Redesigning a minibinder against a putative TetR family regulator

The target is a putative TetR family transcriptional regulator from Bacillota.

Target sequence: MGVSERKQKEKEIRRNDIIEAAERVFFTKGYATSTMDDVAKEAEFSKRTVYVYFKSKEQLYFEIMIRGWKLLNTMLEEELNTLLGGNSLQRLRQIGTTLLTFSQLQPNYFEAIVEYETSERDFEKGITDQSREECYAEGEKIFRFLMTTLQQGVEEGSIRKDLDLLNTALILWSSTIGVFNVAKKKANYIKHYHHRNSEELIPEAFELLLTSIKN

Starting binder: MADLWRRMSKEQKLKLYRVAFREALRNNADDETLRRIYARVRAVLERQPDLDRMTDEEIARLAADILERA

Modelled complex:
Amino acid sequence: MGVSERKQKEKEIRRNDIIEAAERVFFTKGYATSTMDDVAKEAEFSKRTVYVYFKSKEQLYFEIMIRGWKLLNTMLEEELNTLLGGNSLQRLRQIGTTLLTFSQLQPNYFEAIVEYETSERDFEKGITDQSREECYAEGEKIFRFLMTTLQQGVEEGSIRKDLDLLNTALILWSSTIGVFNVAKKKANYIKHYHHRNSEELIPEAFELLLTSIKN
Amino acid sequence: MADLWRRMSKEQKLKLYRVAFREALRNNADDETLRRIYARVRAVLERQPDLDRMTDEEIARLAADILERA
């Protein structure tokens, strides 16, 4: 490894160390109350050094979500490969089951994604930011899984032909995120007023959504 | 695989999964490598029912073996 390659490798290691420090800070203190100073202290770097790598707290948040998306997409690829012979409804159910499993194995990454999906922050055309662009690219992979599976279902006759598949994919995603968000944030309300464990809503939501599109 | 995830403690899943994937992400593993690591973590978890009794060093060694074979 030449001098230029060694310096590039060392920069990448420091970059990843800063992202991991940001994970610890954001996941314990909360994103809104965390600062770049907190991240610098946790990473054991100067604030100036951290700013060499990341210009904002938001860039770090996108990097954290990229890690979450990569892990989720990896799980989806593996689980869907075991169902290549299954019909589209089975594959859609597997997408939901895998998302539920991910939420249990990586609750902090999942929460970071849900918080962004339900926040006022949105895509802004013309913003040039590699972390933002990569985050959206990784997130679009789950949309691709949904679209491919819905198209298969229409072709094989298991899913209704009268659906706008793009809108259906967006509705399936948004409805699922909404149920996760409510089940987490309103668990006490649901238990106190309705005598239900809110975590049970998630698999029931999957079945209701599948029934709504079933041929 | 779904049966394994239902039977395992959250702590067992988190310890092995976190160590193996953190190192893979730190080394910028590509998507295919990450998928192979996931499959091996699934297989190891099926064969190691008392993971939560292992020391952190033993879990790290198991994670390193997973990464080398991926």

Nothing here is measured: every structure and outcome is a computed prediction.

1. The first design makes the replacements W5L, M8I and L14K. In the starting binder, W5 rests on target T101, L14 rests on target L105, and M8 has no stable partner. Is the trio harmful or helpful to the complex? Very helpful, by prediction, and this becomes the template, the best design so far and the base for further replacements. K14 still touches target L105, while L5 and I8 make no lasting contact, so the contacts leave the gain unexplained.

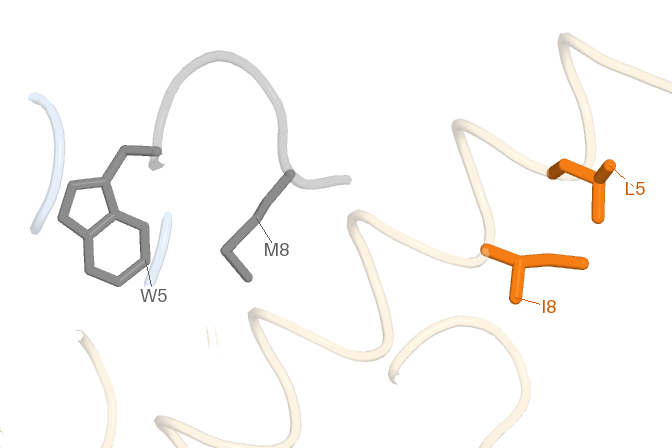
W5L and M8I, with the old binder laid onto the new pose; close-ups show old side chains in gray, new ones in orange and target residues, when near enough, in blue. These views use one predicted model apiece and draw its polar contacts as dashes; some don't hold up in repeat predictions, and the text doesn't count them.

2. Binder L25 lies against target R67 and L71. Binder R26 forms salt bridges with target D17 and E20 and a backbone hydrogen bond to N16, while binder R35 meets target T74, E77 and E78. Say we engineer in L25D, R26H and R35I: gain, loss or no real change in binding? A large predicted loss. The binder can no longer be placed reliably. Removing two arginines beside acidic residues and putting a charge against a leucine could both contribute.

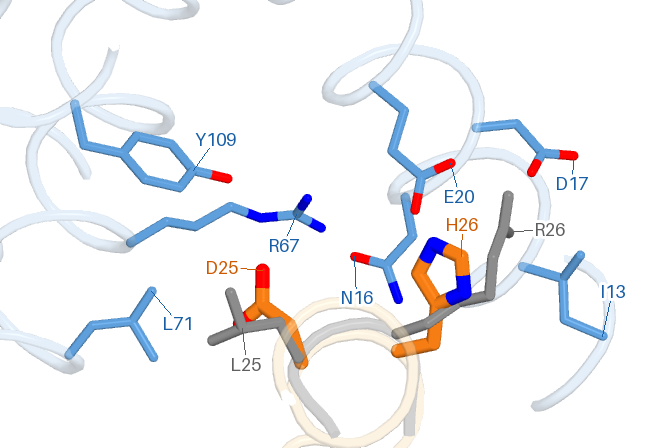
R26H and L25D, laid onto the earlier pose, near target N16, D17, E20, R67 and L71.

3. R26M removes the same arginine, and A39L enlarges an alanine that sits against target E78. We need a binder at least as good as the template; does this one clear the bar? No, it is predicted to fall far short. No dependable binding arrangement emerges, possibly because methionine cannot pair with target D17 and E20.

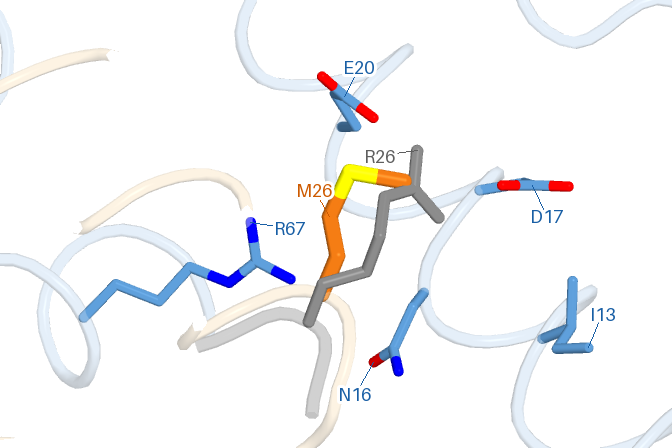
R26M beside target N16, D17 and E20.

4. Binder Y17 leans on target L105, binder R22 grazes target E20, and binder L25 covers target R67 and L71. Do Y17M, R22M and L25Q disrupt association with the target? Yes, severely, in the prediction. M17 moves to target L71 and Q106, M22 still grazes E20, and Q25 keeps only R67. Binder R18 and D31 lose their bonds to target L105 and K70, respectively. Polar glutamine may be a poor partner for target L71.

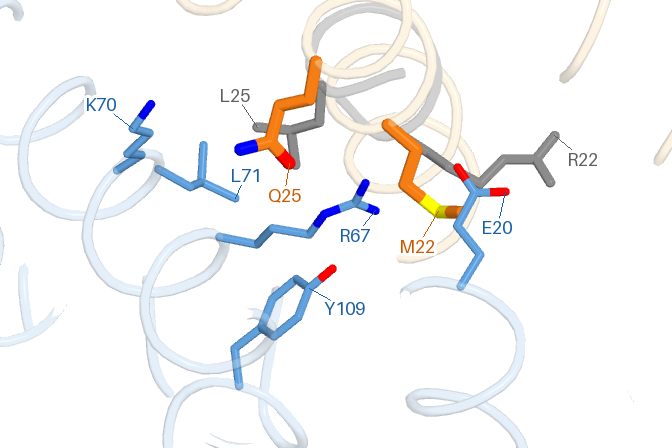
L25Q and R22M with target E20, R67, K70 and L71.

5. Binder R18 hydrogen-bonds to the backbone of target L105, while binder L25 and R26 hold the patches around target L71 and E20. Does combining R18K, L25K and R26Y reduce binding? Yes, predicted binding drops sharply. The binder's placement becomes uncertain, and the likely suspects are again a charge at position 25 and the missing arginine at 26.

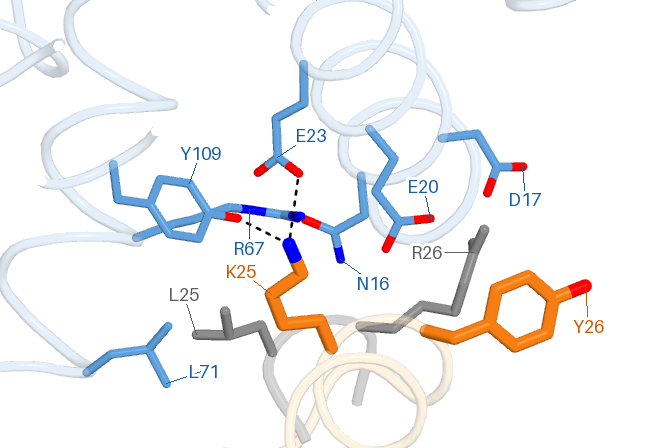
L25K and R26Y near target D17, E20, R67 and L71.

6. Next come S9K, R18Q and A39R. S9 has no regular partner, R18 bonds to the backbone of target L105, and A39 touches target E78. What should we expect these replacements to do to binding strength, if anything? Probably strengthen it, and the design becomes the template. Q18 preserves the hydrogen bond, K9 stays free, and R39 adds a salt bridge to target E78. That charge pair is the most plausible source of the gain, although it is not tested alone.

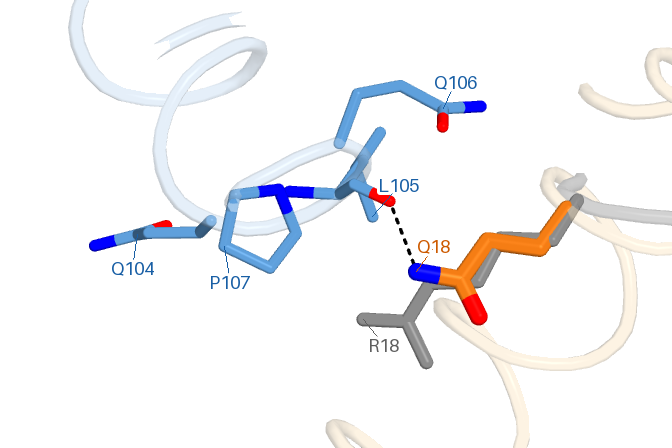
R18Q beside target Q104, L105, Q106 and P107.

7. Binder M1 makes no lasting contact, and binder K13 lies against target L105. Are M1G and K13V harmful or helpful to the complex? Helpful, the prediction says, and both are carried forward. G1 brushes target E79, Q94 and T97, while V13 lets go. Binder L5 now settles on target L100 and T101, and binder I8 on T101, suggesting that the first helix seats its nonpolar face better.

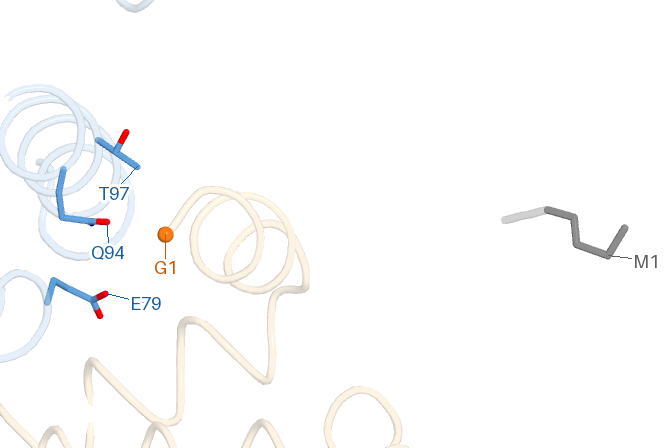
M1G near target E79, Q94 and T97, with the old binder laid onto the new pose.

8. Binder I8 rests on target T101 and L105. Binder Y38 spans target M75, E78 and E79, hydrogen-bonding to the last. Say we introduce I8N and Y38I: gain, loss or no real change? A heavy loss in modelled binding. N8 disengages, and binder L5 leaves target L100 and T101. I38 touches target T74, M75 and E78 but misses E79. A polar residue may unseat the first helix, and isoleucine lacks the ring's reach.

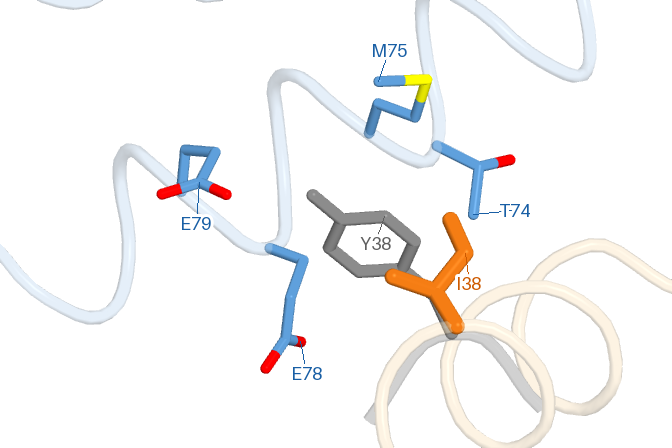
Y38I against target T74, M75, E78 and E79.

9. I8L and Y38F alter the same two positions, which face target T101 and L105 and target M75, E78 and E79. Is this design at least as good as the template? Yes, it is predicted to roughly match it, though the template stays. L8 keeps target L105, F38 keeps the ring's packing without the hydrogen bond, and binder R42 gains a salt bridge to target E78. Nonpolar bulk at 8 and a ring at 38 seem to matter more than the hydroxyl.

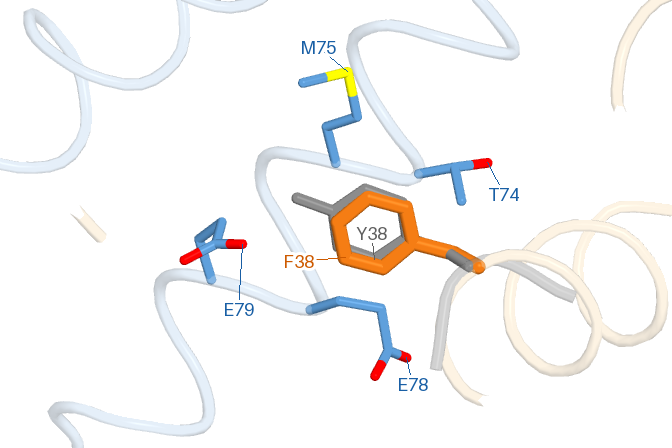
Y38F against target T74, M75, E78 and E79.

10. Binder Y17 contacts target L105, whereas binder E68, on the fourth helix, has no steady partner on the target. Do Y17I and E68D disrupt association? Yes, the computed association suffers badly. I17 only skims target L105, and binder L5 and I8 lose their hold around target T101, although binder R22 gains contact with target E20. The loosened first helix may explain the loss, but neither replacement can be blamed alone.

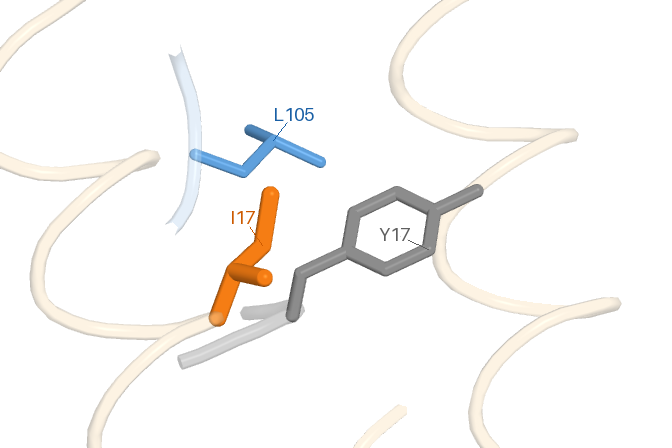
Y17I beside target L105.

11. Binder Y17 and Q18 both engage target L105, and binder R39 pairs with target E78. Do Y17N, Q18F and R39H reduce binding? Yes, by a wide predicted margin. N17 still touches target L105, but F18 loses the hydrogen bond, which its side chain cannot donate. H39 trades the salt bridge for a hydrogen bond to target E78, and binder R35 slips off that glutamate. Weakening both polar anchors probably adds up.

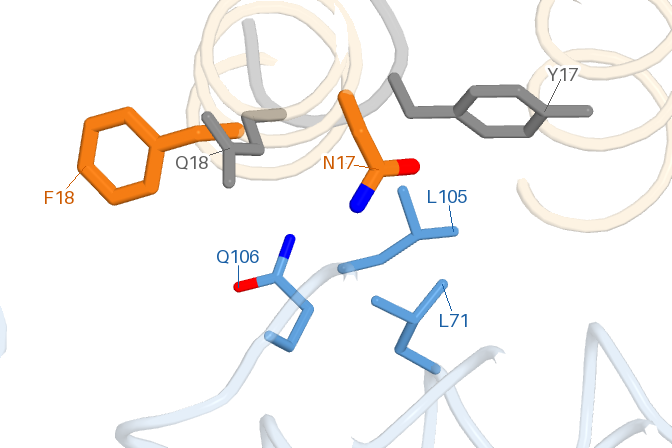
Y17N and Q18F with target L71, L105 and Q106.

12. Binder L34 sits on target T74, and binder R35 stretches across target T74, E77 and E78. What would L34S and R35A be expected to do to binding strength? Probably weaken it. S34 hardly reaches T74, and A35 retains only E78. Binder L25 picks up target Y109, but salt bridges to target D17 and K70 disappear. The shorter side chains likely leave this stretch of target helix poorly covered.

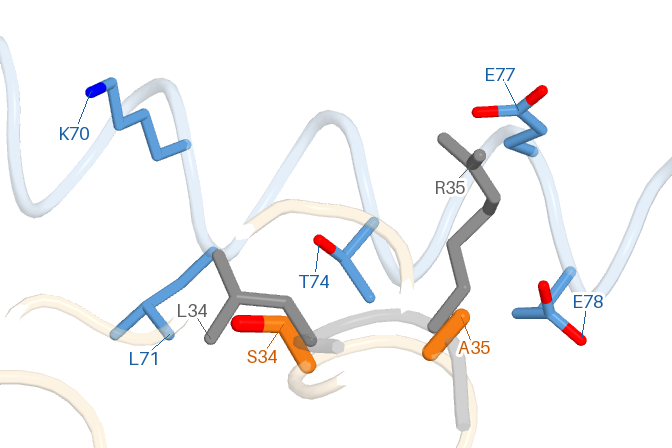
R35A and L34S facing target T74, E77 and E78.

13. This design pairs D3T, at a position with no stable target contact, with Y17I, where the tyrosine leans on target L105. Is the pair harmful or helpful to the complex? It is predicted to help, and becomes the template. T3 stays free, I17 nestles against target L105, and binder F21 gains target M75, though binder R26 loses its bridge to target D17. Y17I also appears in design 10, so its companion replacement seems to matter, in a way the contacts do not explain.

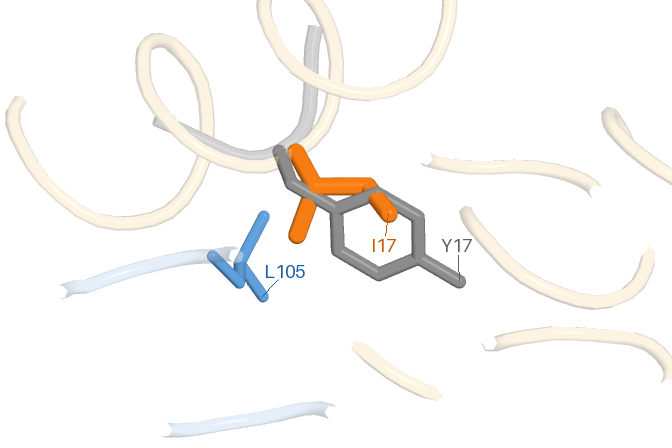
Y17I next to target L105.

14. Binder K9 just brushes target Q104, and binder E46 has no persistent target contact. Say we build in K9Q and E46G: gain, loss or no real change? A large computed loss. Neither new residue engages the target, while binder I8 loses target L105 and binder F21 loses target M75. Glycine tends to destabilize helices, so G46 may loosen the binder's third helix.

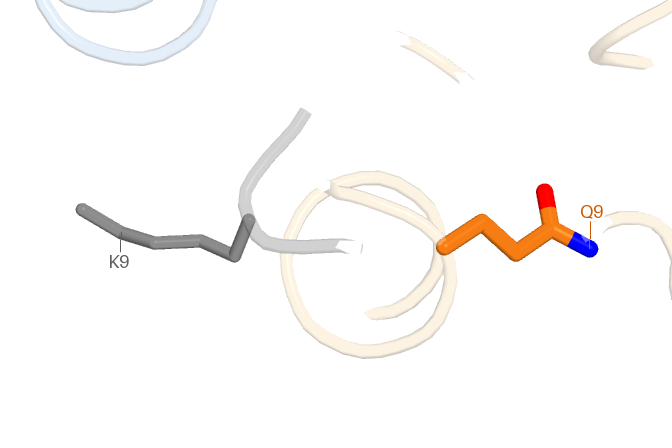
K9Q, with the old binder laid onto the new pose and no target residue near enough to draw.

15. Binder K9 skims target Q104, binder Q18 bonds to target L105, and binder R26 holds target N16 and E20. Does a design with K9R, Q18R and R26G at least equal the template? No, the prediction puts it far below. R9 is free, R18 only grazes target Q104 through P107, and G26 keeps the backbone bond to N16 but loses the salt bridge. The binder shifts, gaining contacts along its third helix while its L4 and L5 leave target T101. The missing arginine at 26 is again a plausible cause.

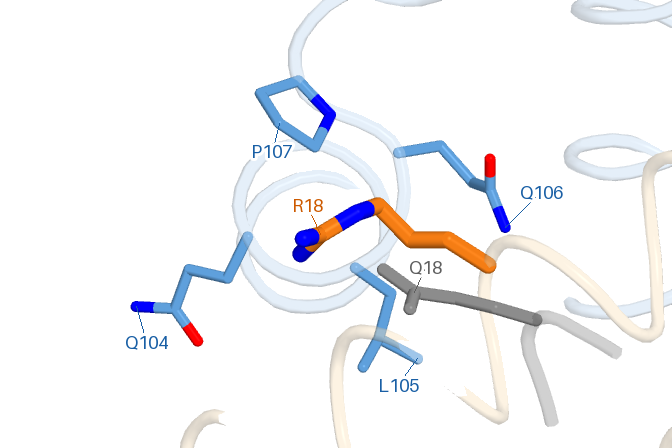
Q18R beside target Q104, L105, Q106 and P107.

The best overall is design 13, predicted to be far better than the start, with a confidently modelled interface. It carries M1G, D3T, W5L, M8I, S9K, K13V, L14K, Y17I, R18Q and A39R.

Final binder: GATLLRRIKKEQVKKLIQVAFREALRNNADDETLRRIYRRVRAVLERQPDLDRMTDEEIARLAADILERA

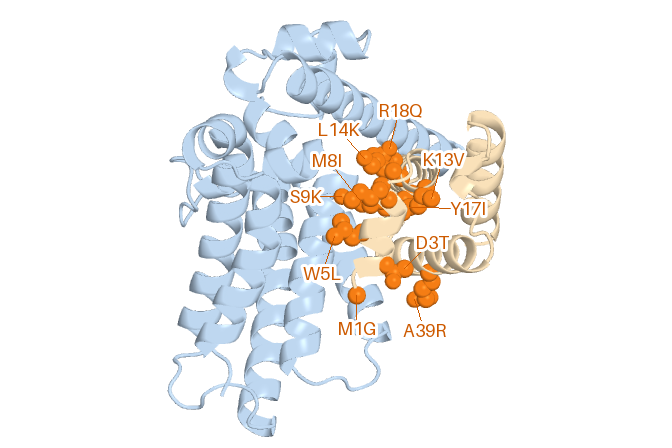
The final complex, with the target pale blue, the binder pale orange and side chains that differ from the start as orange spheres.

The predictions favor nonpolar packing flanked by charge pairs. Aliphatic side chains at binder positions 4, 5 and 8 cover the patch around target L100, T101 and L105. Tyrosine or isoleucine can serve at 17, depending on context, beside a hydrogen-bond donor at 18. Binder F21, L25, L34 and an aromatic ring at 38 cover target L71, T74 and M75. Binder arginines at 26, 39 and 42 pair with target E20, E78 and E79, respectively, while binder R35 lies across target E77 and E78 and binder D31 pairs with target K70 and K141.

The predictions disfavor losing binder R26, polar residues at 8 or 25, small ones at 34 and 35, and glycine within a helix. Every design combines replacements, so each of these preferences remains an inference.